Engineer: An arginine sits beside a glutamate in a helical stretch of the target, putting opposite charges side by side at the binding site. The protein is the C-terminal domain of the type II secretion system protein GspB from Betaproteobacteria, and the binder is a nanobody, numbered sequentially rather than by an antibody scheme.

The target sequence is MPTFSELPVPIQQEIPSLSISAHAYSPVPRERLVGINDRVLREGAEAAPGLVLEQITPEGMIMSYKGYRFRRGVR

The starting nanobody is QVQLQESGGGLVQAGGSLRLSCAGSGRLSDFFMVAWFRQAPGKEREFVSSIFRESGYPVYRDSVKGRFTIARDNAANAVYLQMNSLKPEDTAVYYCAALDDGGEHFYWGQGTQVTVSS

Modelled complex:
């Protein structure tokens, strides 16, 4: 699975900048959350139009945009 | 409206310890999650630690793992952050935050100052 930086450059340019304020991973799926742009998001939520938070992982998250699935860290 | 109040901040030398406490106007055990954030001058607020209501599972930012411990005391209606081996870079205002089940935004306390001198 590619990282964000391995996506085609035009796709990278369409994805808005994300400010990640929190990343809480838990073995219990319903306890997983990420703070993005001052919103608390859970798996399946849209972080921006067309940008879906697919999974929250111990290291970061997996997102999708326009059929591209990619890994993102939480720095 | 929920009100959160932090306490236990202060001035401490590097290598020292402090314990922060968070109390609420309502029962903290009713929140899905209680967390600590901190904000140093000129920086964005950053996540430090959290504890989930149901599982009690603690989460820590990497830079504080092994030094900080989050704990909940339901009888005292409090959440604590035990901070050991403090470093100057831990200097910040520490905020307690709480999240309702299904909530999209944290409720925030007013903050307590922690200053670590070398």
């Amino acid at each position: 699975m590619p990282t964000f930086s391995e996506l085609p450059v035009p796709i990278q340019q369409e994805i808005p900048s994300l400010s990640i304020s929190a990343h809480a991973y838990s073995p219990v799926p319903r306890e997983r959350l990420v703070g993005i742009n001052d919103r608390v998001l859970r798996e399946g939520a849209e972080a921006a139009p067309g940008l879906v938070l697919e999974q929250i992982t111990p290291e970061g998250m997996i997102m999708s945009y326009k059929g591209y699935r990619f890994r993102r860290g939480v720095r | 409206q929920v009100q959160l109040q932090e306490s236990g901040g202060g001035l401490v030398q590097a290598g020292g310890s402090l314990r922060l406490s968070c109390a609420g106007s309502g029962r903290l055990s009713d929140f899905f999650m209680v967390a600590w954030f901190r904000q140093a001058p000129g920086k964005e607020r950053e996540f430090v630690s959290s504890i989930f209501r149901e599982s009690g599972y603690p989460v820590y930012r990497d830079s504080v793992k092994g030094r900080f411990t989050i704990a909940r005391d339901n009888a005292a209606n409090a959440v604590y952050l035990q901070m050991n081996s403090l470093k100057p870079e831990d200097t910040a205002v520490y905020y307690c935050a709480a999240l309702d089940d299904g909530g999209e935004h944290f409720y925030w306390g007013q903050g307590t100052q922690v200053t670590v001198s070398s």

How do they meet?

Analyst: All the structures and outcomes here are computed, and none is measured. That charged pair is target Arg30 and Glu31. The binder's Phe32 rests against both, Glu54 forms a salt bridge with Arg30, and Ser55 hydrogen-bonds to Glu31. Binder Phe37, Phe47, Phe52, Tyr57 and Val59 cover the target stretch from Ala22 to Pro27. CDR3 lies along another strand, where binder Leu99 and Phe106 touch target Val40 and Glu104 pairs with its backbone.

Engineer: The first round is Y57H, in CDR2. What happens?

Analyst: The modelled interface holds about level. Tyr57 lies against target Ser26 and Pro27, whereas the smaller histidine only grazes Tyr25 and Glu31. Binder Glu54 also moves clear of the like charge on Glu31, which may offset the lost packing. The starting design remains the running best.

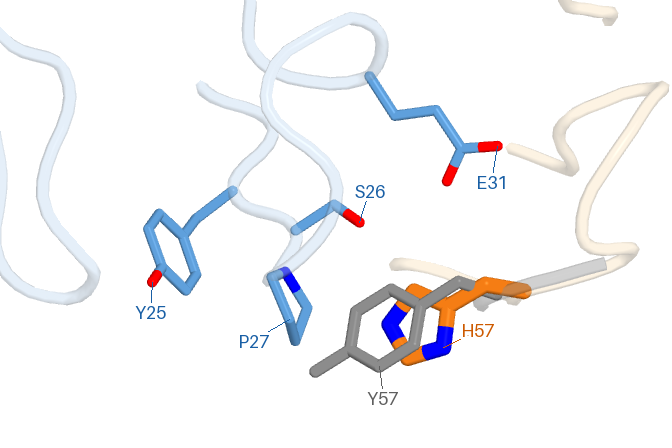
Y57H near target Tyr25, Ser26, Pro27 and Glu31, with the old side chain gray, the new one orange and the target's residues blue. Only one of the repeated predictions is pictured each time, with dashes for its possible hydrogen bonds; the text follows the consensus of the predictions, so the two can differ.

Engineer: What about S55R, in the same loop?

Analyst: Again the modelled interface is essentially unchanged. Arginine gives up the serine's hydrogen bonds to target Glu31 and finds no lasting partner. Binder Phe32 also leaves Glu31, Phe47 shifts from target Ala22 to Ala24, and Glu54 is no longer close to Glu31. Losses and relief from repulsion may cancel. Ser55 stays.

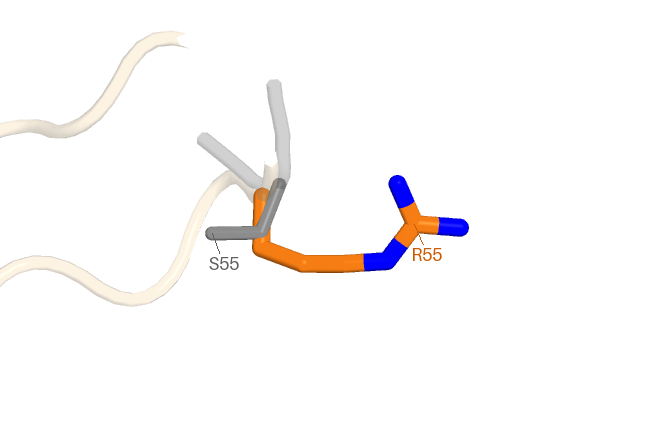
S55R, with the old binder laid onto the new pose and no target residue close enough to draw.

Engineer: And F106L, in CDR3?

Analyst: It makes little difference to the modelled interface. Leucine touches target Val40 as phenylalanine does, and binder Phe52 picks up target Leu33. A greasy side chain seems sufficient here, with or without a ring. The running best keeps Phe106.

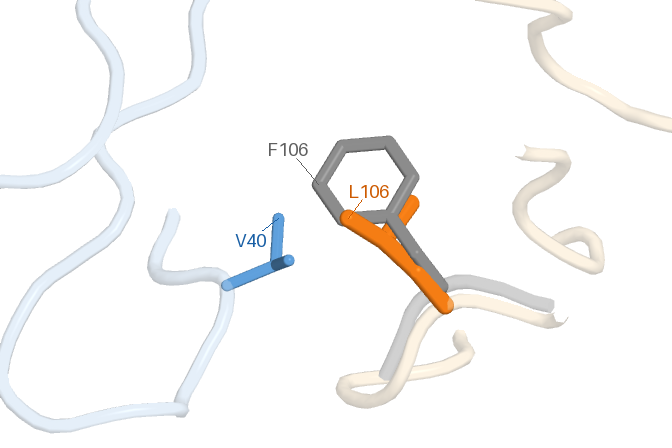
F106L beside target Val40.

Engineer: How does S50E fare, at the base of CDR2?

Analyst: The modelled interface deteriorates sharply. Ser50 just brushes target Ala24, and with glutamate the binder has no reliable placement. A longer, charged side chain probably cannot fit against that small nonpolar residue without crowding it and shedding water. The mutation is dropped.

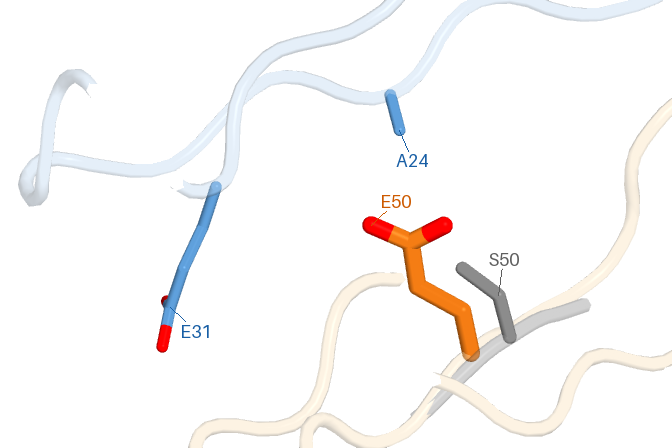
S50E with target Ala24 and Glu31.

Engineer: Next is F32N+F52L+E104D, one mutation in each CDR.

Analyst: The modelled interface deteriorates badly. In the running best, Phe32 lies against target Arg30, Glu31 and Arg42, Phe52 against Ser26 and Glu31, and Glu104 bonds to the Val40 backbone. The variant's position is too uncertain to read contacts from. Removing both rings may strip cover from the aliphatic parts of those charged side chains, but the mutations cannot be separated. None is kept.

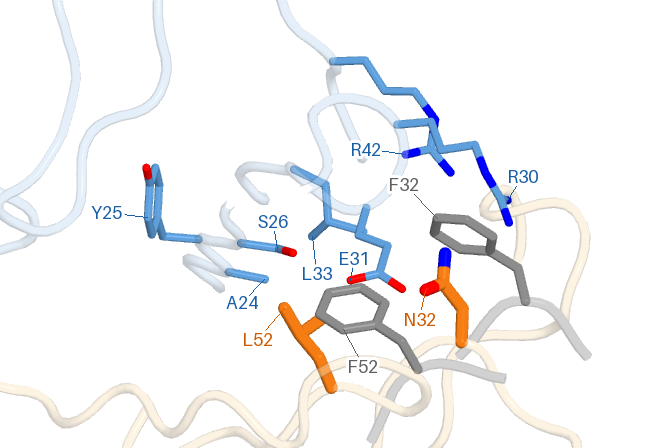
F52L and F32N among target Ser26, Arg30, Glu31, Leu33 and Arg42.

Engineer: What does F32H+F52Y+G103R do?

Analyst: It brings another large deterioration in the modelled interface, with no trustworthy docking. Positions 32 and 52 keep rings, though more polar ones. Gly103, which skims target Val40 and Arg42, becomes a bulky cation near that arginine. Either the added polarity or the crowding and repulsion could be responsible. The starting design stands.

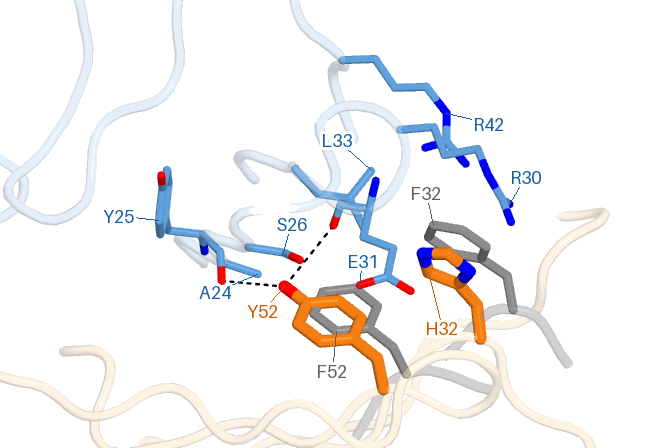
F52Y and F32H among target Ser26, Arg30, Glu31, Leu33 and Arg42.

Engineer: And H105Y, in CDR3?

Analyst: The modelled interface improves. His105 hydrogen-bonds to the backbone of target Asp38, and tyrosine trades that bond for contact with Arg39. A broad aromatic face suits arginine's long chain and flat, charged tip, which plausibly explains the gain. Binder Glu54 also adds a backbone hydrogen bond with target Glu31. This becomes the running best.

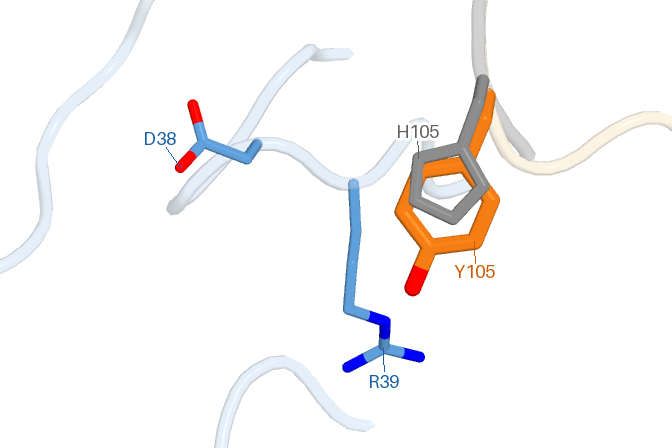
H105Y beside target Asp38 and Arg39.

Engineer: On that background, what comes of E54D+G102S+Y105W, across CDR2 and CDR3?

Analyst: Here the modelled interface deteriorates. Asp54 loses the glutamate's salt bridge with target Arg30 and its backbone bond with Glu31, while staying near Glu31's negative charge. Ser102 grazes target Arg42 much as glycine does, and Trp105 fails to settle against Arg39. Binder Phe32 moves from target Arg30 to Leu33, and Glu104 loses its pairing with Val40. No single mutation can be blamed, and all are discarded.

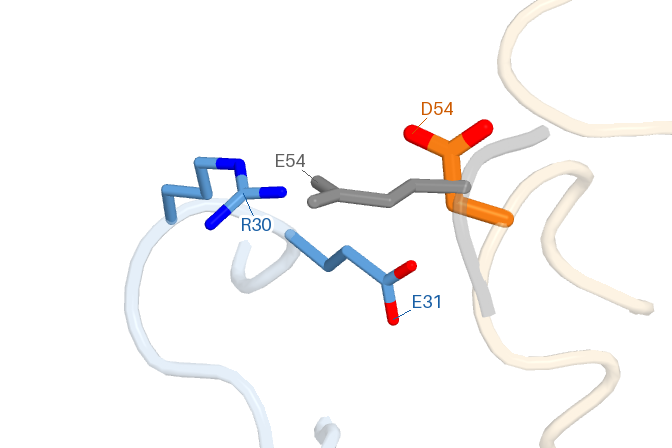
E54D with target Arg30 and Glu31.

Engineer: What about E104T alone, in CDR3?

Analyst: The modelled interface deteriorates with this one too. In the running best, Glu104 forms a salt bridge with target Arg39 as well as the backbone bond with Val40. Threonine keeps the backbone bond but is short and neutral, so the missing salt bridge is the likely cost. Glu104 stays for this round.

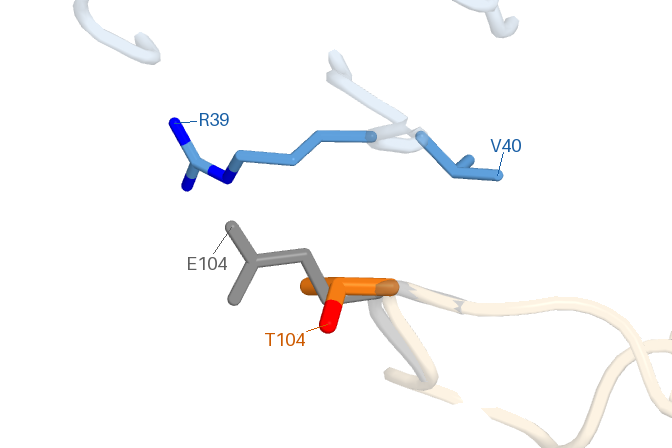
E104T beside target Arg39 and Val40.

Engineer: Then comes V59F+D101E+E104T, in CDR2 and CDR3.

Analyst: This combination improves the modelled interface. Val59 reaches only target Ala24, while phenylalanine spreads over His23, Ala24 and Tyr25, and framework Phe47 gains His23 and Ala24. Position 101 has no stable partner before or after, and Thr104 again gives up the Arg39 salt bridge. Binder Phe32 loses target Arg30, and Glu54 its backbone bond with Glu31. Since E104T alone is unfavorable, the new ring covering the strand is the likeliest source of the gain, though it is not isolated from D101E. All three enter the running best.

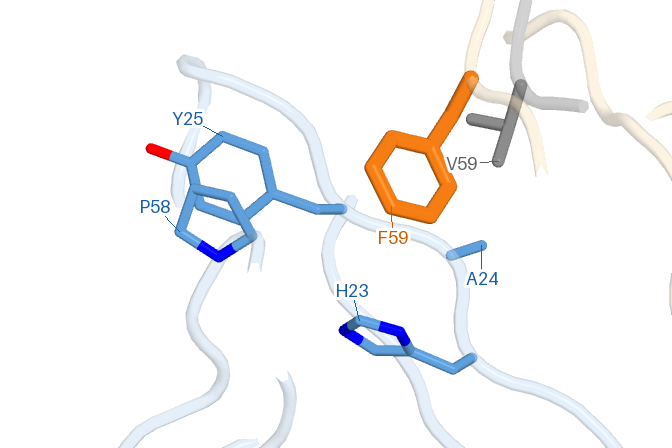
V59F with target His23, Ala24, Tyr25 and Pro58.

Engineer: How about F59N+L99F+G102A, in the same two loops?

Analyst: The modelled interface deteriorates steeply. Asn59 still touches target Ala24 and Tyr25, even hydrogen-bonding to the Tyr25 backbone, but it lets go of His23. Binder Phe47 loses His23 and Ala24. Phe99 adds target Leu33 to the leucine's contact with Val40, Ala102 loses the glycine's faint touch on Arg42, and Thr104 no longer pairs with Val40. The new contacts apparently cannot make up for disturbing both strands, although each mutation's share is unknown. The running best is unchanged.

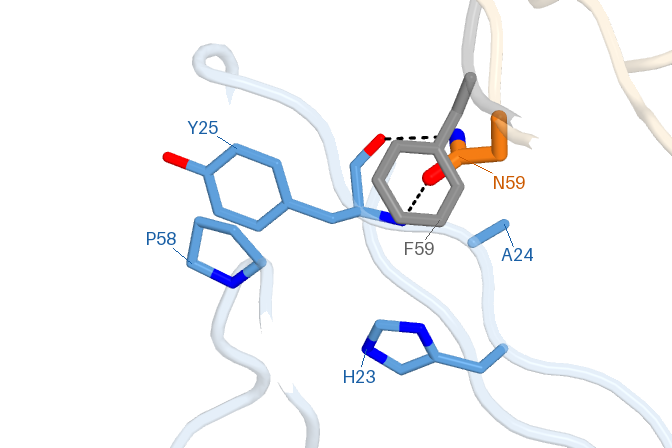
F59N with target His23, Ala24, Tyr25 and Pro58.

Engineer: What does E54D do by itself, in CDR2?

Analyst: On its own, it improves the modelled interface. Aspartate keeps the salt bridge with target Arg30 and remains near Glu31, just like glutamate, so the contacts do not explain the gain. A shorter side chain may have less flexibility to lose on binding. The earlier setback involving E54D came with other mutations and a different background. Asp54 joins the running best.

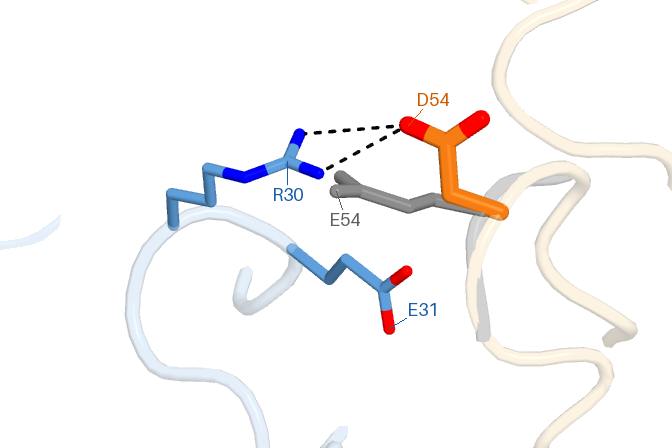
E54D beside target Arg30 and Glu31.

Engineer: And F59L, further along CDR2?

Analyst: The result is a large deterioration in the modelled interface. Phe59 now spans target His23, Ala24, Tyr25 and Pro58, but leucine reaches only Ala24. Binder Phe47 loses His23 and Ala24, and Met33 loses target Leu33. New contacts, from binder Phe32 to target Arg30 and a hydrogen bond from binder Glu44 to target Ser19, do not compensate. Valine, asparagine and leucine all cover less of this patch, suggesting that it needs a broad, flat ring. Phe59 stays.

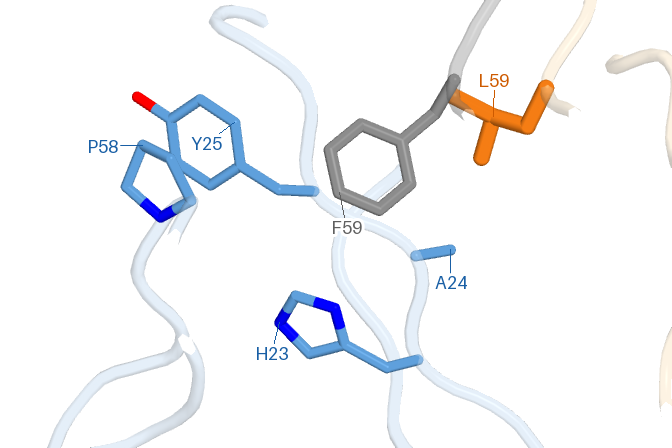
F59L with target His23, Ala24, Tyr25 and Pro58.

Engineer: What happens with Y57F+L99P+E101D, in CDR2 and CDR3?

Analyst: The modelled interface deteriorates severely, leaving the binder's placement uncertain. Beforehand, Tyr57 lies along target Tyr25, Ser26 and Pro27, Leu99 touches Val40, and Glu101 just reaches Arg30. Position 57 has tolerated histidine, and aspartate is the original residue at 101, so suspicion falls on proline, which could distort CDR3. That remains an inference, and none is carried forward.

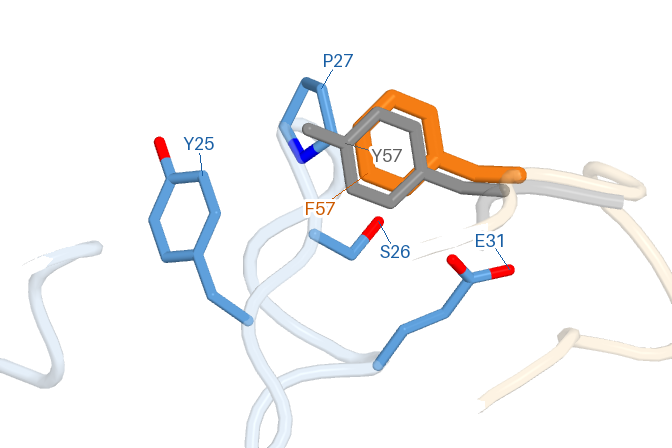
Y57F with target Tyr25, Ser26, Pro27 and Glu31.

Engineer: And S50P+Y105L+F106R, also in those loops?

Analyst: A heavy deterioration of the modelled interface follows, and no dependable arrangement emerges. Proline replaces the serine near target Ala24 and could disrupt the binder's own strand. Leucine removes the ring that lies against target Arg39, and arginine puts a charge where Phe106 meets nonpolar Val40. Any of these could contribute, and the running best is retained.

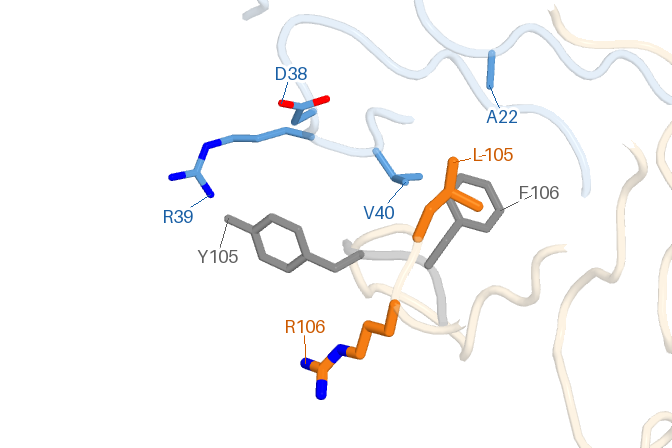
Y105L and F106R near target Ala22, Asp38, Arg39 and Val40.

Engineer: What about F31Y, in CDR1?

Analyst: The modelled interface stays much the same. Neither ring makes lasting contact with the target, so the added hydroxyl seems to have little to act on. Binder Phe59 slips off target Pro58 without evident cost. Phe31 is kept.

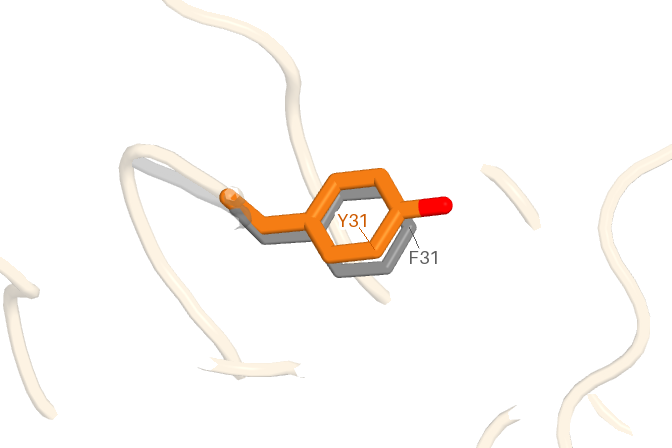
F31Y, with no target residue close enough to draw.

Engineer: Which design comes out best overall?

Analyst: The one carrying E54D+V59F+D101E+E104T+H105Y. Its modelled interface is confidently placed and greatly improved over the start, though real binding is unknown.

Its sequence is QVQLQESGGGLVQAGGSLRLSCAGSGRLSDFFMVAWFRQAPGKEREFVSSIFRDSGYPFYRDSVKGRFTIARDNAANAVYLQMNSLKPEDTAVYYCAALDEGGTYFYWGQGTQVTVSS

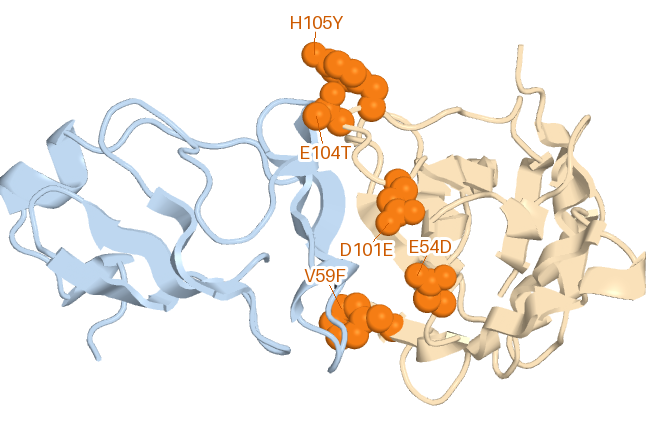
The whole final complex, with the target pale blue, the binder pale orange and side chains that differ from the start as orange spheres.

Engineer: So what does this target want from a binder?

Analyst: The predictions favor aromatic cover over the target stretch from Ala22 to Pro27, most clearly from binder Phe59, alongside Phe37, Phe47, Phe52 and Tyr57. They favor a short acid at binder position 54 facing target Arg30, and tyrosine at 105 against target Arg39. Around target Val40, they favor nonpolar side chains at binder positions 99 and 106 and a backbone pairing from 104. Glutamate there beats threonine in the only direct comparison, even though the best design carries threonine. Binder positions 31, 55 and 57 allow some variation.

The clearest things to avoid are glutamate in place of the small Ser50 and a smaller, nonaromatic residue at 59. Replacing binder Phe32 and Phe52, putting proline at 50 or 99, and placing arginine at 103 or 106 also look risky, but that evidence comes only from combined mutations.